The surface this antibody Fv covers on its target, a DUF1993 domain-containing protein, runs from a helical face of alanine, leucine and glycine into a glutamate-rich turn, with a short loop alongside. The structures and binding effects described here are all computed, so they may be mistaken.

Target sequence: MLQARLFPDMFPLVRQVQIAADFSKGIASRLAGAEVPSWPDTEVSFADLQALIAKALAHIGSFEPEQFDSSESREIVLRPGTPKEKKLTAGAYLLHYGLPQFFFHVTTTYAILRHNGVEVGKRDYMGAY

Starting antibody: VH: QVQLVQSGAEVKKPGASVKVSCKASGYTFTNHAIHWVRQAPGQGLEWIGKIFNRNGRTHFNQKFEDRATLTVDRSTSTVYMELSSLRSEDTAVYYCAKRSFGFFGYWGQGTTVTVSS VL: DIQMTQSPSSLSASVGDRVTITCRTSGNIRGYLAWYQQKPGKAPKLLIYNAKNLADAVPSRFSGSGSGTDYTLTISSLQPEDFATYYCQHSGYYPATFGGGTKVEIK

A model of the two together, with the target as the first chain:
């Protein structure tokens, strides 16, 4: 199942989870004004992916709420020093790039699982709110 | 990997001050805060306050605001908690802690402070 | 300040028992609640974050539930290593406050 794809030219399940975790890590770090840590893509099992998700949640929760108070004034620089470098306002980064990318990969992960017979529904996706 | 190592036990008289250190390693120190929590013998846990390691900004539990001081030495990745005008009620184990999962996922080993005449 | 009321303050149980500990808050904390385990002479260990999520390497026999002002920690089948004191904590408001603790002792 880790190598299952929603369509042949889309990333497999394992990669969808890795990318979703990377965006969650990147959003929290950049908006907190912190360096984004680098995590190797070494996951080969569901247990490894669970550990990656836990690591991302621990990282997001390592910042103090006050670190986000001045985030709207930050310039966010993606891929600095490369030809693909992008400079965004914090609002544009969060609303037009970071969150759309994160939810794309989370939804694709859900879709691969659901398509392959895992009993997950919209309530599981949404969680408590 | 994340490690918080505190200074050793202290014995103090009433009216004195105590200064406890917490040396952090295994993460980018200046991106985070250090919290302080104490526990009197046989009692529960009590939050003292926090310091943001980059700029030294603090937030205290109002109970401790007049007597507690938090400082940071960024060159050694060390935070200090000083409690002045000690009373016997200040006898406790003092912990430093760091956030993980939105709560205190990493704790120092604790520093016992005994206040007796 | 948000007051955290834990009950019971202590309990005696046997290995294999189901144990339930409650934490009630003076105001709605919206699930921003943690559970800690503490053994004598040791720092607290984070068990549950955000009311229901297991922290790293926490056995699945631990579970958390609740919302609003009422929260529960359950140990489905008590093991010898679970004899400890348990604390709830909120972090949604300043100051962060802890419950008074629940000591779980061997019967």
């Amino acid at each position: 199942m880790l190598q299952a794809r929603l369509f042949p030219d889309m990333f497999p399940l394992v990669r969808q989870v890795q990318i979703a975790a990377d965006f969650s890590k990147g959003i929290a770090s950049r908006l907190a004004g912190a360096e984004v840590p680098s995590w190797p893509d070494t996951e080969v099992s569901f247990a490894d992916l669970q550990a990656l998700i836990a690591k991302a949640l621990a990282h997001i929760g390592s910042f103090e709420p006050e670190q986000f108070d001045s985030s709207e004034s930050r310039e966010i620089v993606l891929r600095p020093g490369t030809p693909k470098e992008k400079k965004l306002t914090a609002g544009a980064y969060l609303l037009h790039y970071g969150l759309p990318q994160f939810f794309f990969h989370v939804t694709t992960t859900y879709a691969i699982l659901r398509h392959n017979g895992v009993e997950v529904g919209k309530r599981d996706y949404m969680g408590a709110y | 990997q994340v490690q918080l190592v505190q200074s050793g036990a202290e014995v103090k008289k009433p009216g004195a001050s105590v200064k406890v250190s917490c040396k952090a390693s295994g993460y980018t120190f200046t991106n985070h805060a250090i919290h302080w929590v104490r526990q009197a013998p046989g009692q529960g846990l009590e939050w003292i306050g926090k310091i943001f390691n980059r700029n030294g900004r603090t937030h205290f539990n109002q109970k401790f605001e007049d007597r507690a001081t938090l400082t940071v030495d960024r060159s050694t990745s060390t935070v200090y908690m000083e409690l002045s005008s000690l009373r016997s009620e200040d006898t406790a184990v003092y912990y430093c802690a760091k956030r993980s999962f939105g709560f205190f996922g990493y704790w120092g080993q604790g520093t016992t402070v005994t206040v007796s005449s | 300040d948000i007051q955290m009321t834990q009950s019971p303050s202590s309990l005696s149980a046997s290995v294999g028992d189901r144990v339930t500990i409650t934490c009630r808050t003076s105001g709605n904390i919206r699930g921003y609640l943690a559970w800690y385990q503490q053994k004598p002479g040791k720092a607290p260990k984070l068990l549950i974050y955000n009311a229901k999520n297991l922290a790293d390497a926490v056995p699945s026999r631990f579970s958390g539930s609740g919302s609003g002002t009422d929260y529960t920690l359950t140990i489905s089948s008590l093991q010898p290593e679970d004899f400890a004191t348990y604390y709830c904590q909120h972090s949604g408001y300043y100051p962060a406050t802890f419950g008074g603790g629940t000591k779980v002792e061997i019967k």

Antibody residues are labelled HC (heavy chain) or LC (light chain), and unlabelled residues belong to the target. Numbering is sequential along each chain.

At the start, HC Phe101 lies against Ala54, Leu57 and Ala58 on the helix. HC His35, HC Lys50 and HC Arg99 surround Glu64, while HC Lys50 and LC Tyr94 engage Glu66. Each mutant is built from the running best and compared with it.

The first mutant combines HC Lys98 to Glu, HC Ser100 to Ile, HC Gly102 to Tyr and LC Lys52 to Arg. Predicted affinity falls sharply, and no reliable binding arrangement emerges. In the starting design, HC Gly102 in CDR-H3 makes a backbone hydrogen bond with Gly61, while the other three sites contribute little contact. Bulky side chains may crowd this close approach, though no single substitution can be blamed.

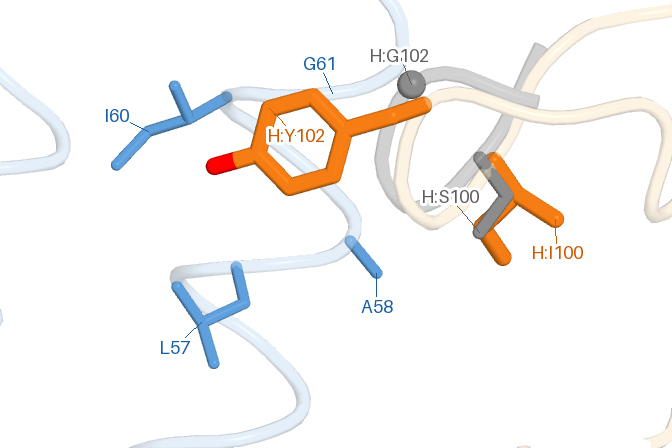
HC Gly102 to Tyr and HC Ser100 to Ile near Leu57, Ala58 and Gly61, with old side chains gray, new ones orange and target residues blue. Throughout, dashed lines are the polar contacts of just the one model drawn; the text counts only contacts that most of the models share.

With HC Arg54 to Phe, HC Phe103 to Gln, LC Tyr49 to Arg and LC Tyr94 to Gly, the mutant is expected to be a weaker binder. Glycine gives up the hydrogen bond and packing of LC Tyr94 with Glu66. The other sites were peripheral, but CDR-H1 also rearranges: HC His32 trades its backbone partner Ser62 for target His59, and HC Ala33 leaves Glu64. The cost could lie in any of these changes.

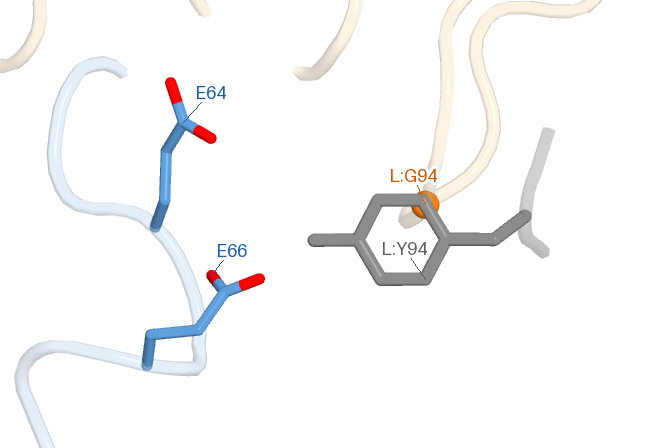
LC Tyr94 to Gly beside Glu64 and Glu66.

Next come HC Lys50 to Asn, HC Gly102 to Gln, LC Tyr49 to Gln and LC Asp56 to Ala. The predicted effect is strongly negative, leaving the complex uncertain. HC Lys50 in CDR-H2 forms salt bridges to Glu64 and Glu66, which a short, neutral asparagine cannot reproduce. That is a plausible cause, although HC Gly102 changes too.

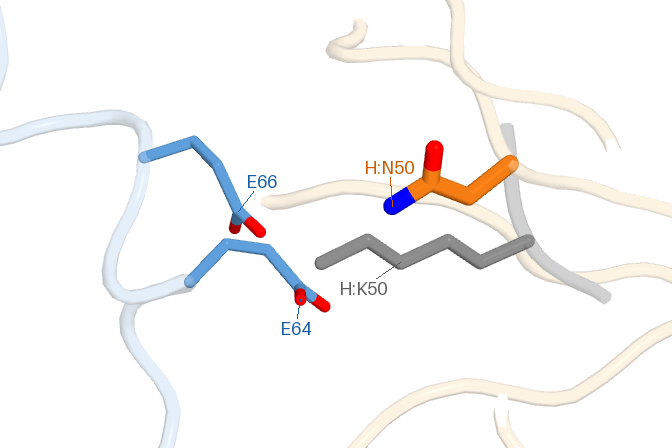
HC Lys50 to Asn with Glu64 and Glu66.

Combining HC Thr28 to Ala, HC Asn31 to Asp, HC Phe101 to Ile and LC Ile29 to Val is expected to reduce affinity greatly. The antibody has no dependable placement. Of the original residues, only HC Asn31, against Ala34 and Gln67, and HC Phe101, on the helix, make steady contact. Suspicion falls on those sites, but this mutant cannot separate them.

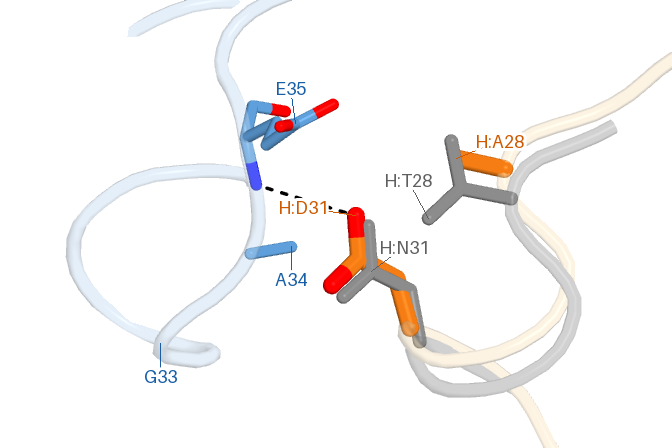
HC Asn31 to Asp and HC Thr28 to Ala near Gly33, Ala34 and Glu35.

Another mutant carries HC Phe52 to Leu, HC Arg54 to Lys, HC Arg99 to Lys and LC Tyr94 to Ser. Predicted affinity rises, and all four substitutions enter the running best. HC Leu52 packs against Glu64 and Glu66 as well as Gln67, HC Lys54 hydrogen-bonds to the Gly33 backbone, and HC Lys99 preserves the salt bridge to Glu64. Elsewhere, HC Arg57 pairs with Asp69, and CDR-H1 gains hydrogen bonds to Glu35 and Ser62. A closer heavy-chain fit may explain the shared gain. LC Ser94 loses contact with Glu66, so the tyrosine appears dispensable here.

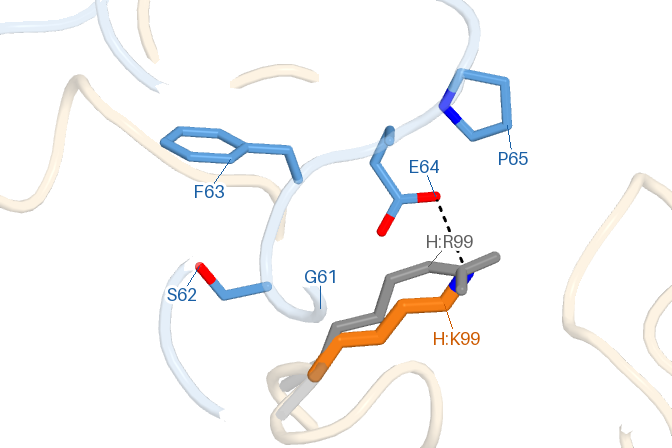
HC Arg99 to Lys near Ser62, Phe63 and Glu64.

LC Ser91 to Asn leaves predicted affinity about the same. Neither side chain at this CDR-L3 position holds a contact with the target, and serine stays.

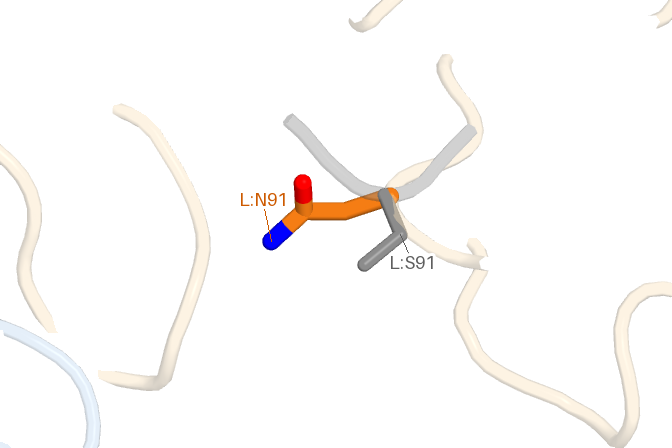
LC Ser91 to Asn, with no target residue near enough to draw.

HC Phe101 to Leu is expected to reduce affinity. Leucine still rests on Leu57 and Ala58, but loses Ala54 and the backbone hydrogen bond with Ala58. Alanines leave a shallow, nonpolar surface that a flat ring can cover well. Because this substitution stands alone, it suggests that hydrophobicity is not enough without the right reach and shape.

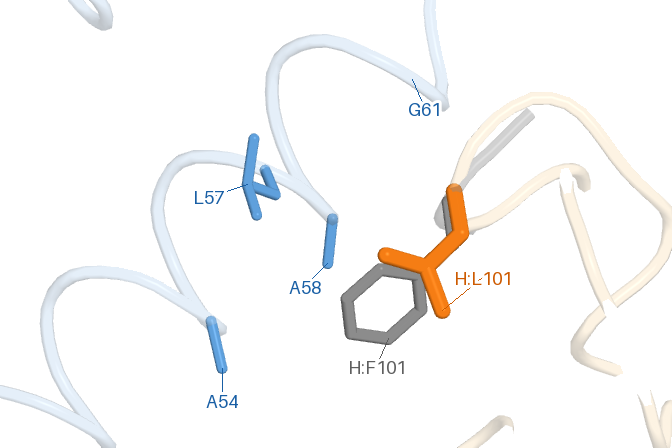
HC Phe101 to Leu against Ala54, Leu57, Ala58 and Gly61.

HC Asn31 to Thr, HC Ser100 to Met, HC Phe101 to Trp and HC Phe103 to Tyr together give a much weaker predicted binder. Tryptophan packs only on Ala58 and lacks the backbone bond, so a larger ring does not ensure better coverage. HC Thr31 exchanges Ala34 and Glu35 for Phe63, and HC His32 loses its bond to the Ser62 backbone. The penalty may be spread over both loops.

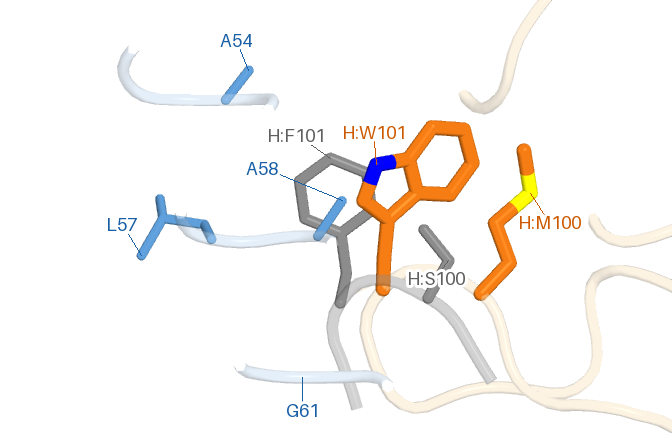
HC Phe101 to Trp and HC Ser100 to Met near Ala54, Leu57 and Ala58.

For HC Phe101 to Met alone, the predicted effect is negative. Like leucine, methionine keeps Leu57 and Ala58 but gives up Ala54 and the backbone bond. HC Lys99 also stops packing on Ser62. The rigid phenyl ring probably seats CDR-H3 in a way this flexible chain cannot.

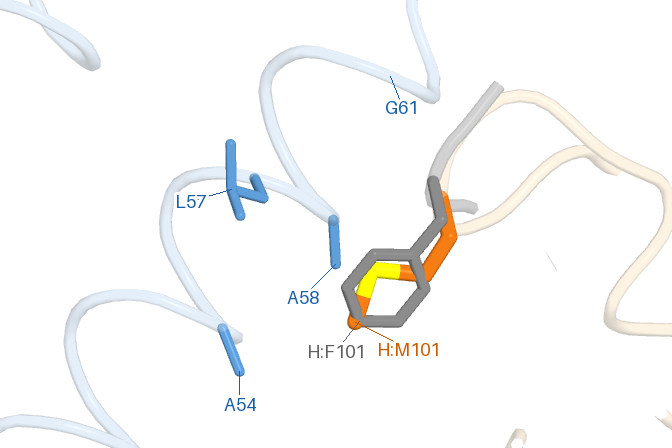
HC Phe101 to Met against Ala54, Leu57, Ala58 and Gly61.

When HC Arg57 to Glu, HC Ser100 to Phe, HC Phe101 to Gln and LC Gly92 to Phe are combined, predicted affinity falls steeply. No trustworthy complex is obtained. Glutamate replaces the salt-bridge partner of Asp69 with a like charge, and glutamine offers a polar group to the nonpolar helix face. Either could be costly, as could the added bulk.

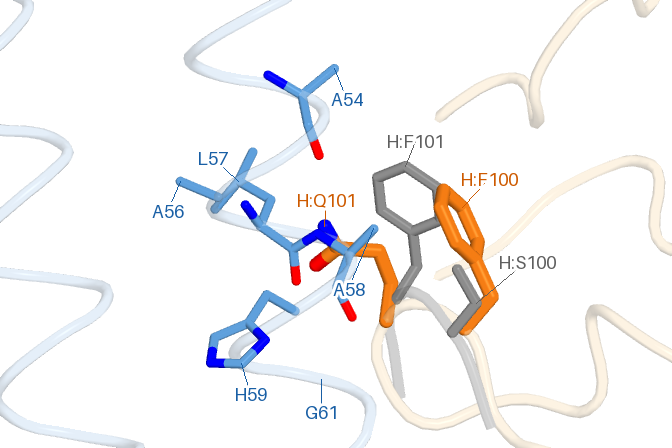
HC Phe101 to Gln and HC Ser100 to Phe, overlaid on the earlier design's pose near Ala54, Leu57 and Ala58.

On its own, HC Asn31 to Asp is expected to enhance affinity, and it joins the running best. Aspartate keeps the packing on Ala34 and the hydrogen bonds to the Glu35 backbone and Gln67. It stops packing on Glu35 and brings a like charge near it, so the contacts do not explain the gain. The same substitution appeared in an earlier, much weaker predicted binder, where its companions or the different background may have masked its value.

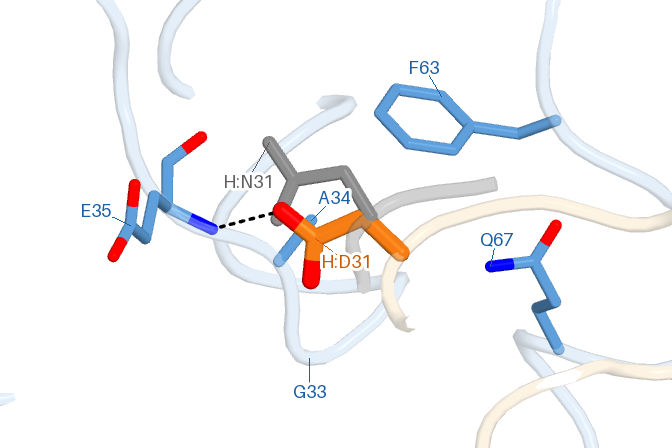
HC Asn31 to Asp among Ala34, Glu35, Phe63 and Gln67.

The predicted effect of LC Pro95 to Gly is essentially neutral. Glycine should loosen CDR-L3, but neither residue engages the target steadily, and proline is retained.

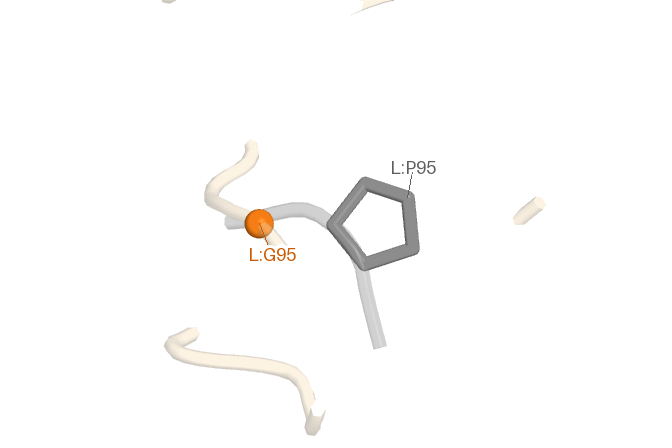
LC Pro95 to Gly, with no target residue in drawing range.

A mutant with HC His32 to Tyr, HC Lys99 to Arg, HC Ser100 to Gly and HC Gly102 to Asn is expected to bind more weakly. Tyrosine packs on Ser62 and Phe63 but loses the histidine's hydrogen bonds to Ser62, while HC Lys50 and HC Leu52 stop packing on Glu64. These losses may outweigh a new bond from HC Arg99 to the Phe63 backbone. HC Asn102 keeps the backbone bond to Gly61, so that contact does not strictly require glycine.

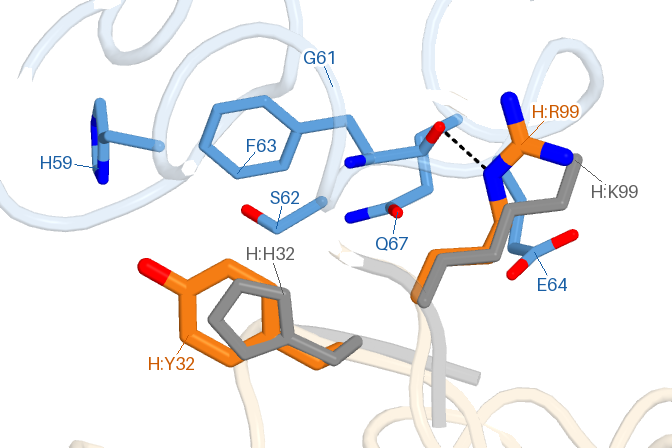
HC Lys99 to Arg and HC His32 to Tyr around Ser62, Phe63 and Glu64.

HC Asp31 to Met, HC Leu52 to Asn, HC His59 to Arg and HC Ser100 to Thr have a strongly negative predicted effect. The binding geometry becomes uncertain. In the running best, HC Asp31 bonds to the Glu35 backbone, HC Leu52 packs on Glu64 and Glu66, and HC His59 rests on Glu66. Disturbing them together may spoil the fit, even though arginine's charge suits an acidic patch.

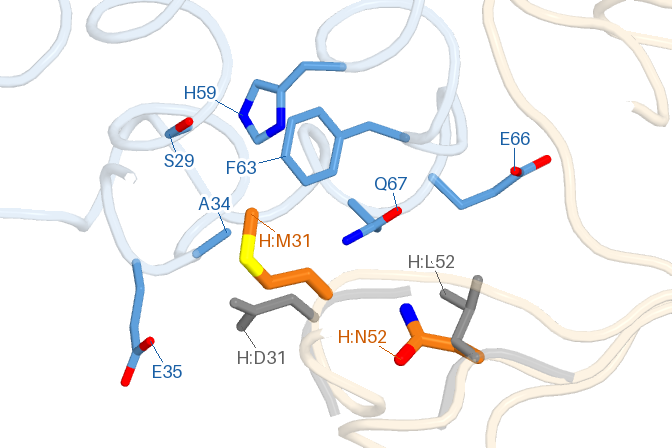
HC Asp31 to Met and HC Leu52 to Asn, overlaid on the earlier design's pose near Ala34, Glu35, Glu66 and Gln67.

With HC Leu52 to Ser, HC Phe103 to Asn, LC Arg30 to Tyr and LC Tyr93 to Trp, predicted affinity falls a long way. No convincing arrangement is found. Serine is probably too small to replace leucine against the glutamates, and tryptophan may upset the packing of LC Tyr93 on Pro65. Neither explanation is tested alone.

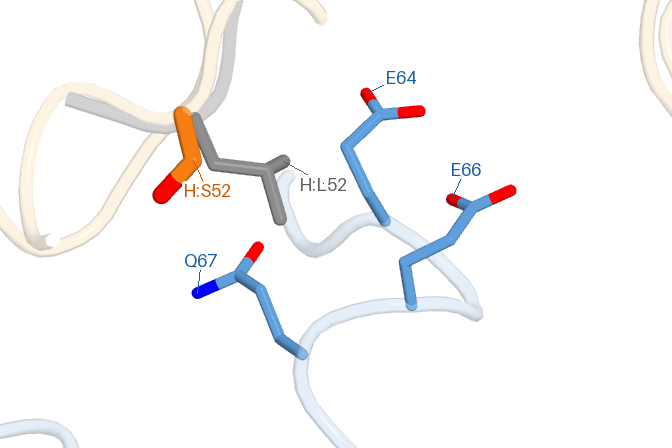
HC Leu52 to Ser, overlaid on the earlier design's pose beside Glu64, Glu66 and Gln67.

The best design overall carries HC Asn31 to Asp, HC Phe52 to Leu, HC Arg54 to Lys, HC Arg99 to Lys and LC Tyr94 to Ser. It is expected to be a much stronger binder than the start, with a confidently modelled interface.

Final antibody: VH: QVQLVQSGAEVKKPGASVKVSCKASGYTFTDHAIHWVRQAPGQGLEWIGKILNKNGRTHFNQKFEDRATLTVDRSTSTVYMELSSLRSEDTAVYYCAKKSFGFFGYWGQGTTVTVSS VL: DIQMTQSPSSLSASVGDRVTITCRTSGNIRGYLAWYQQKPGKAPKLLIYNAKNLADAVPSRFSGSGSGTDYTLTISSLQPEDFATYYCQHSGYSPATFGGGTKVEIK

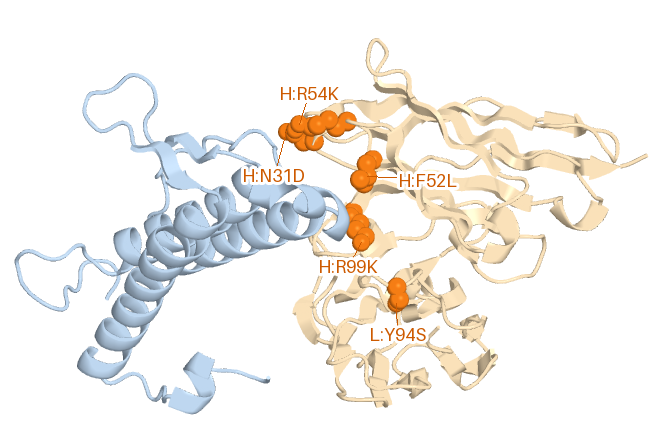
The whole final complex, with the target pale blue, the antibody pale orange and side chains that differ from the start as orange spheres.

The predictions favor a binder that meets this target mainly through the heavy chain. The clearest preference is for HC Phe101 across Ala54, Leu57 and Ala58, with HC Gly102 close to Gly61. The acidic stretch suits positive side chains, with HC Lys50 and HC Lys99 at Glu64, which HC His35 also hydrogen-bonds, and HC Arg57 at Asp69. Nonpolar HC Leu52 packs on the glutamates, and HC His32 hydrogen-bonds to Ser62, though these roles are inferred from combined substitutions. At the neighboring loop, the predictions favor HC Asp31 over asparagine and accommodate HC Lys54.

They argue against replacing HC Phe101, removing positive charge opposite the acidic residues, adding bulk at HC positions 100 and 102, or putting small polar residues at HC position 52. The changes tried alone at LC positions 91 and 95 offer no predicted gain.